# A nanobody against a MarR-type helix-turn-helix protein

The binder covers a helical surface of an HTH marR-type domain-containing protein from Actinomycetes, where leucines, alanines and a tyrosine lie among charged side chains. All structures and binding outcomes here are computed, and none comes from an experiment.

Target: MSSETPSIAHDGRHSKEAELRRQLGAEVRALQSATDAVDAATAERLGINRTDLHCLDVLTQRDSAAPSELAAALGLTTGSVTAMLDRLARLGYLTREPDPQDRRKSVVRATEETRRGAADLYGPLAEEGAALMARYSLPELELLVDFLRRNRELQERHAERLRERAG

Starting nanobody: QVQLQESGGGLVQSGGSLRLSCAASRNILFFYEMGWYRQAPGNQRELVASITDDGSTNYVDSVKGRFTISRDIAENTVYLQMNSLNPEDTAVYYCKGEADGFRFLLDYWGKGTQVTVSS

Folding the sequences together gives this model.
Amino acid sequence: MSSETPSIAHDGRHSKEAELRRQLGAEVRALQSATDAVDAATAERLGINRTDLHCLDVLTQRDSAAPSELAAALGLTTGSVTAMLDRLARLGYLTREPDPQDRRKSVVRATEETRRGAADLYGPLAEEGAALMARYSLPELELLVDFLRRNRELQERHAERLRERAG
Amino acid sequence: QVQLQESGGGLVQSGGSLRLSCAASRNILFFYEMGWYRQAPGNQRELVASITDDGSTNYVDSVKGRFTISRDIAENTVYLQMNSLNPEDTAVYYCKGEADGFRFLLDYWGKGTQVTVSS
């Protein structure tokens, strides 16, 4: 498809690339907005804020977490993490227990209510997402994974740069 | 709504066998991992066996060689074949499925089926 012809073919390829790059940027931005809307609706339904929601998400990904691990994952100070954990424990969304390996430390776990609630709220999205992914070939899925991973890493590096400049 | 339903529990004499089934309300490949857990009275729920979406299996030491986890993707069912049962295997057995909910990792549990092994 790439035979060189006079300047029209060359211009057309650059125009197509520019269009696709614009579309990709627009879709990334729109996806961020759509995800924010889901998070806001979920947080409102659960009576928590967005950082609280992120905390619960991290806890569903892990069997447990130390408060310091949560602070790092969420970008919070020690004092902010303590206040968040106190609030979420009062709401029944997580527990704190002594670490079996070192009882002077604590571990945080999502409650069964939180796990059941997550399945109720996000089950339909998971089902539709699985159907969506089934439409792609293996090479296409590999490309999507690669792009998303690299974009995530780019964002994480920039977030760290911004935090370092503030400190 | 994703649902898991266990069946096949009951009373069996020591040395006997049972086959547990876990029927899912959708394609079991939706789950990246499914497994069987058990809970005896007064104890914490513990893993017994698991199977990943690629078919790899894992077992706790106490059941290796006696229990076999398997699946029938066409029937959306995961099985636990339990042989050489002893009274220590008495428990409620639960089916678990784990899925990615984009925002949360999701756990799905069945209601459990009682297995009682008499001496």

Residues are numbered sequentially along each chain, not by an antibody scheme. Each variant is built on and compared with the current lead, at first the starting nanobody.

1. F30A and R103H alter two binder loops. In CDR1, F30 lies against target A126 and E127; in CDR3, R103 touches Y122 and forms salt bridges with D39 and D57. Predicted affinity is far lower, and the binder cannot be placed reliably. Losing the aromatic contact, the positive charge or both could be responsible.

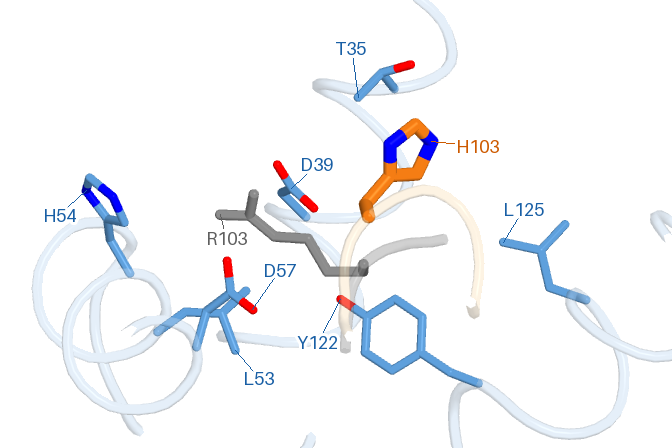
R103H near target D39, D57 and Y122, with the old side chain gray, the new one orange and target residues blue. Only one of the repeated predictions is pictured each time, with dashes for its possible hydrogen bonds; the text counts only contacts that most of the models share.

2. F102Q replaces a CDR3 ring that rests on target L125, G129 and M133. Predicted binding is improved, and this variant becomes the lead. Q102 retains only L125, while binder R103 gains contact with L53. The smaller, flexible side chain may let the loop settle better, though the contacts do not clearly explain the gain.

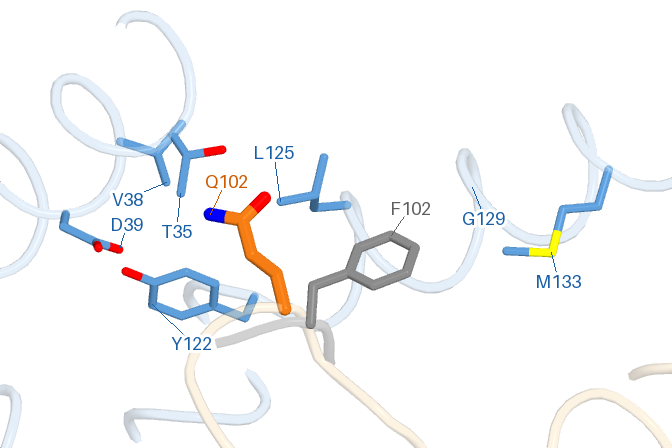
F102Q beside target L125, G129 and M133.

3. E98K and G101F change CDR3, where E98 has no lasting target contact and G101 grazes target Y122 and A126. The pair is expected to help and is carried forward. K98 stays clear of the target, while F101 covers L125, A126, G129 and M133, much of the patch F102 once occupied. Binder V2 and F104 gain backbone hydrogen bonds to E127 and D57, respectively. Covering this nonpolar patch is a plausible benefit, but the charge reversal at 98 may also contribute.

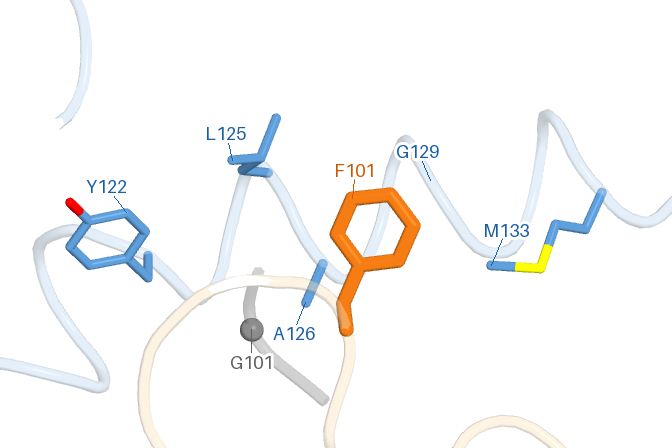
G101F beside target L125, A126, G129 and M133.

4. L106Q and D107Y replace a CDR3 leucine touching target A118 and Y122 and an aspartate paired with target R115. Predicted affinity is lower. Q106 touches A119 instead, Y107 leans on R115 without a charge to match it, and binder R103 loses its salt bridge to D57. Poorer nonpolar packing and lost ion pairs are both likely costs.

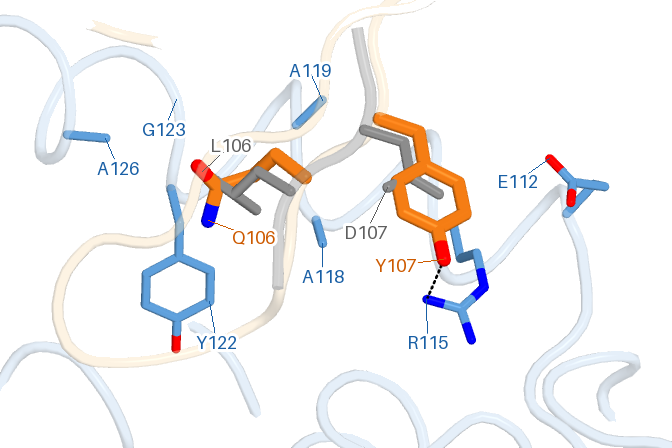
L106Q and D107Y near target R115, A118, A119 and Y122.

5. F101G removes the ring covering target L125, A126, G129 and M133, and L105N replaces a CDR3 residue that touches T60 and Q61 and hydrogen-bonds to T60 through its backbone. Predicted binding is essentially unchanged, so the current lead stays. G101 only brushes A126, binder Q102 returns to L125, and N105 keeps the leucine's contacts. Either F101 adds less than its contacts suggest, or these other changes compensate.

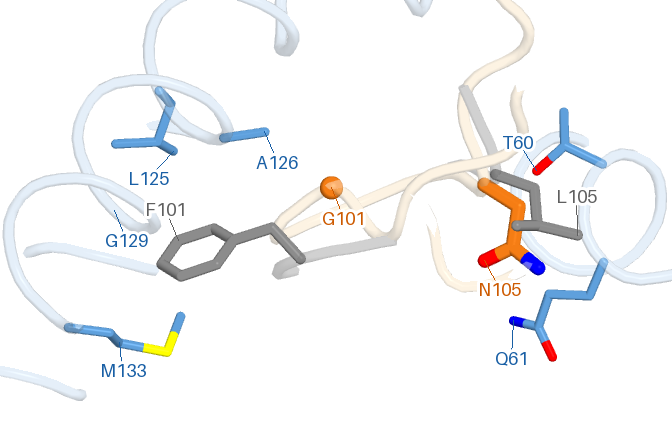
L105N and F101G with target T60, Q61, L125, A126 and M133.

6. F104P is combined with D107L. Binder F104 sits among target L53, L56, D57, T60, A118 and Y122, while D107 pairs with R115. The combination is predicted to be very harmful. P104 reaches only Y122, L107 touches R115 without a salt bridge, and binder L105 loses its hydrogen bond to T60. Proline probably leaves the pocket unfilled and distorts the loop, on top of the lost charge at 107.

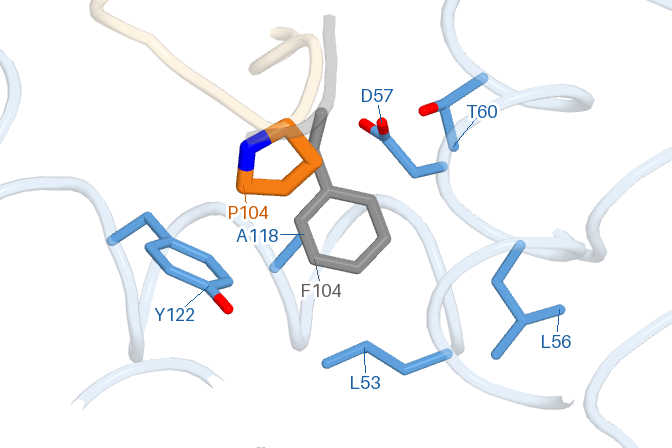
F104P among target L53, L56, D57, T60, A118 and Y122.

7. F101Q and Q102T replace the ring over target L125, A126, G129 and M133 and its neighbor, which skims T35, D57 and L125. Together they are expected to hurt. Q101 makes only glancing contact with A126 and M133, while T102 settles against Y122, L125 and A126. Since variant 5 tolerates losing the ring, a polar group at 101 or a branched side chain at 102 may be the difficulty.

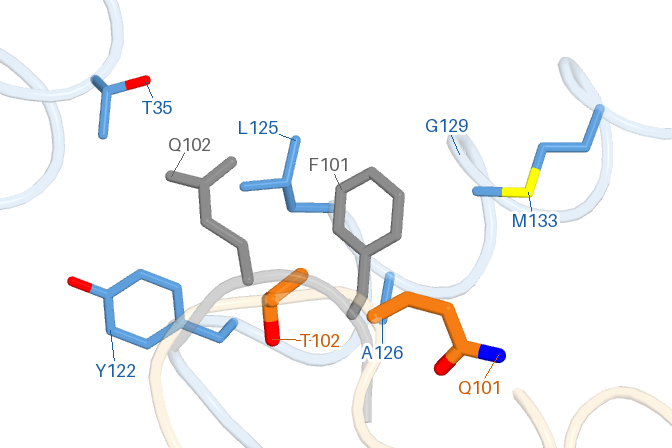
F101Q and Q102T near target Y122, L125, A126 and M133.

8. Y32F alters a CDR1 residue with no persistent target contact, and L105Y replaces the leucine against target T60 and Q61. Predicted affinity is higher, and both replacements enter the lead. F32 remains off the interface, and Y105 keeps the same partners and the backbone hydrogen bond to T60. The contacts do not explain the gain; a broader ring at 105 or an effect of F32 within the nanobody could account for it.

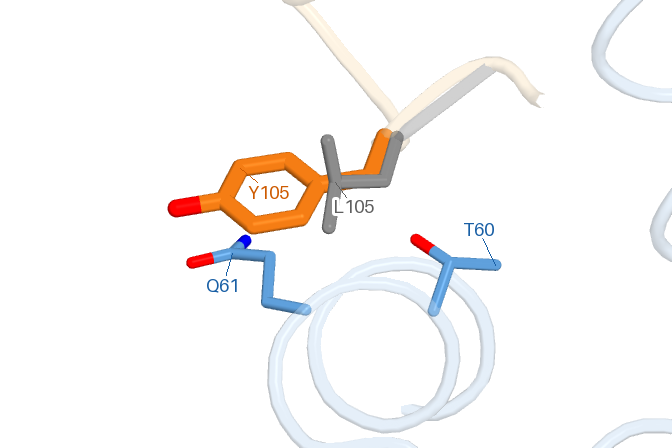
L105Y beside target T60 and Q61.

9. R26Y replaces a CDR1 arginine paired with target E127, and Q102I replaces a glutamine now touching T35. Predicted binding is reduced. Y26 hydrogen-bonds to the backbone of A131, and I102 only grazes T35, D57 and L125. The new bond may not repay the lost salt bridge, and isoleucine, branched like threonine, may suit 102 poorly.

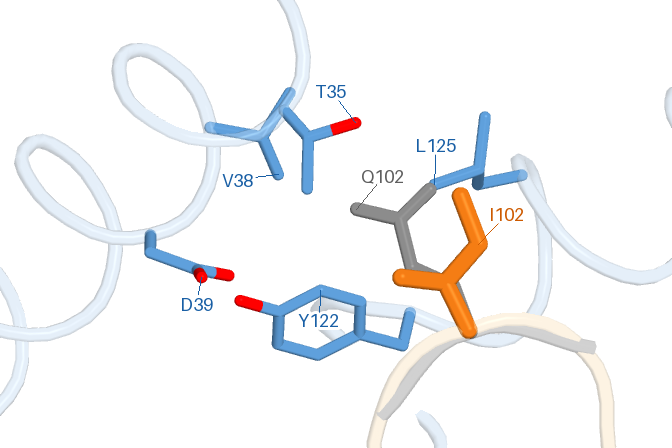
Q102I near target T35, D39 and L125.

10. F104L alone changes the binder residue enclosed by target L53, L56, D57, T60, A118 and Y122. Predicted affinity is much lower. Leucine keeps the backbone hydrogen bond to D57 and most of these partners, but no longer reaches L53 or T60. Being hydrophobic is apparently not enough: the pocket seems to need the ring's length and flat shape.

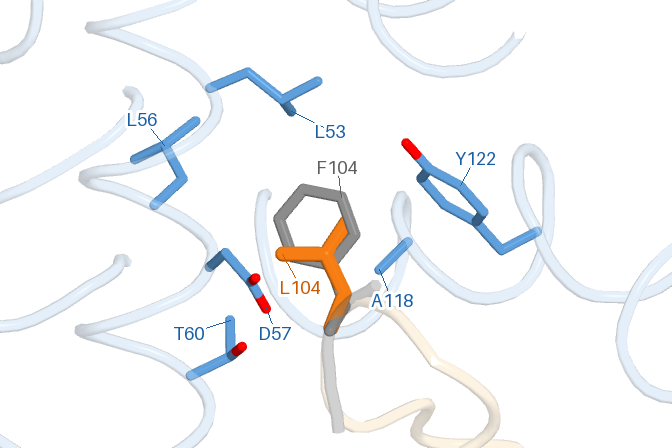
F104L among target L53, L56, D57, T60, A118 and Y122.

11. F30E puts an acid in place of the binder ring touching target A126, E127 and A130, while F104Y adds a hydroxyl to the ring beside L53 and L56. The pair is expected to hurt severely, and no dependable binding arrangement emerges. E30 might repel E127, and the hydroxyl might not fit the pocket; their effects cannot be separated.

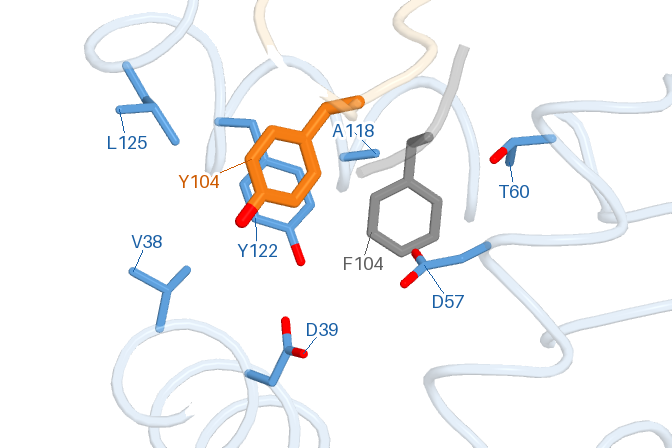
F104Y near target D57, T60, A118 and Y122.

12. F104Y is next paired with Y105L, changing the binder's pocket residue and its neighbor on target T60 and Q61. Predicted binding is sharply reduced. Y104 lies against Y122 and L125, away from L53 and L56, and L105 touches only Q61. The backbone hydrogen bonds to D57 and T60 are gone. Because earlier leads accommodate L105, the likelier cause is the hydroxyl keeping the ring out of its pocket.

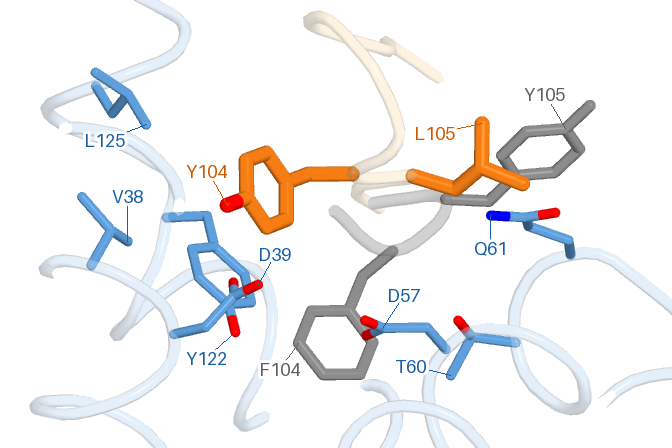
F104Y and Y105L with target T60, Q61, Y122 and L125.

13. R103D reverses the charge of the binder residue that pairs with target D39 and touches Y122, and Y108P replaces a CDR3 ring in faint contact with G123 and E127. These replacements are predicted to be highly harmful, leaving the binder's position uncertain. An aspartate near D39 and D57 is probably repelled, and proline may also disturb the loop's base.

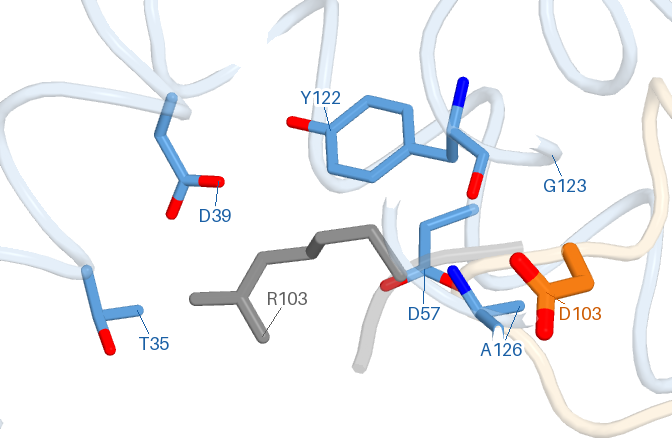
R103D, with the variant laid onto the earlier design's pose, near target D39, D57 and Y122.

14. F104W enlarges the binder ring beside target L53 and L56, and L106E puts a charge where leucine meets A118 and Y122. Predicted affinity is far lower, with no trustworthy model of the complex. Tryptophan may be too bulky, and glutamate may be costly to bury against this largely nonpolar surface.

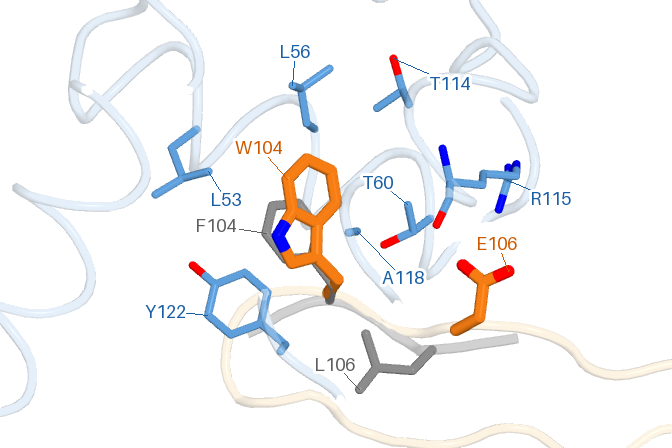
F104W and L106E near target L53, L56, A118 and Y122.

15. D107T and Y108N replace the binder's partner for target R115 and the ring skimming G123 and E127. The changes are expected to hurt. Neither new residue holds a contact with the target. Loss of the salt bridge is a likely cause, consistent with variants 4 and 6, although D107 is never replaced alone.

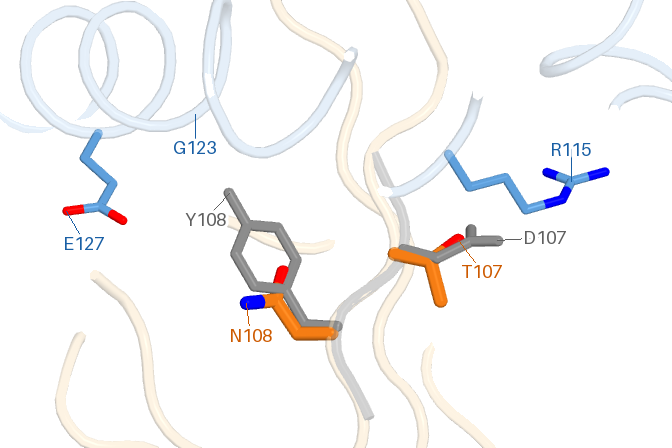
D107T and Y108N near target R115, G123 and E127.

16. R103V replaces the arginine against target D39 and Y122, and Y105L the tyrosine against T60 and Q61. Predicted binding is greatly reduced. V103 touches D57 and Y122 but cannot form a salt bridge, while L105 preserves the tyrosine's contacts. The missing positive charge is probably the main cost, though undoing L105Y may add to it.

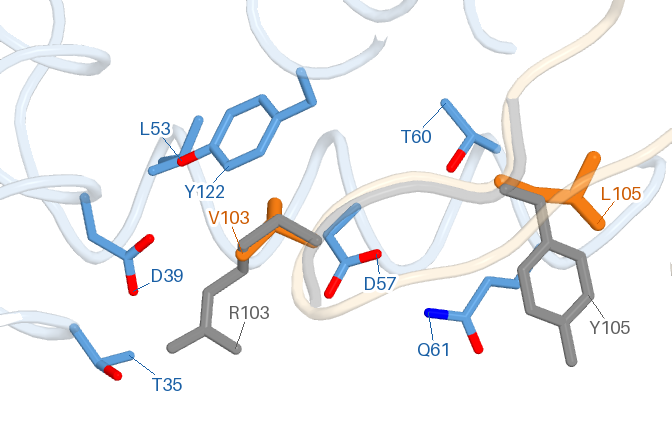
R103V and Y105L with target D39, D57, T60, Q61 and Y122.

The best design overall is variant 8, which carries Y32F, E98K, G101F, F102Q and L105Y. Its interface is modelled with confidence, and its predicted binding is far better than that of the starting nanobody.

Final nanobody: QVQLQESGGGLVQSGGSLRLSCAASRNILFFFEMGWYRQAPGNQRELVASITDDGSTNYVDSVKGRFTISRDIAENTVYLQMNSLNPEDTAVYYCKGKADFQRFYLDYWGKGTQVTVSS

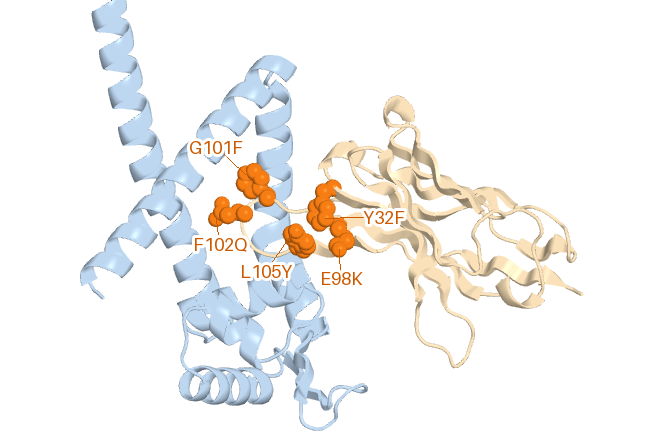
The whole final complex, with the target pale blue, the binder pale orange and side chains that differ from the start as orange spheres.

Against this target, the predictions favor an interface built on CDR3, above all phenylalanine at binder position 104 in the pocket lined by target L53, L56, A118 and Y122. They also favor matched charges, with binder R103 at target D39, D107 at R115 and R26 at E127, and nonpolar contact from binder F30 near A126 and L106 near A118. The evidence for these positions other than 104 comes from paired replacements.

Glutamine is preferred to phenylalanine at 102. Position 105 accepts varied side chains while its backbone bonds to target T60, and the best design has tyrosine there. F101 covers the patch from L125 to M133 but appears dispensable. The predictions argue against reshaping the ring at 104, removing the paired charges, and placing acids at 30, 103 or 106.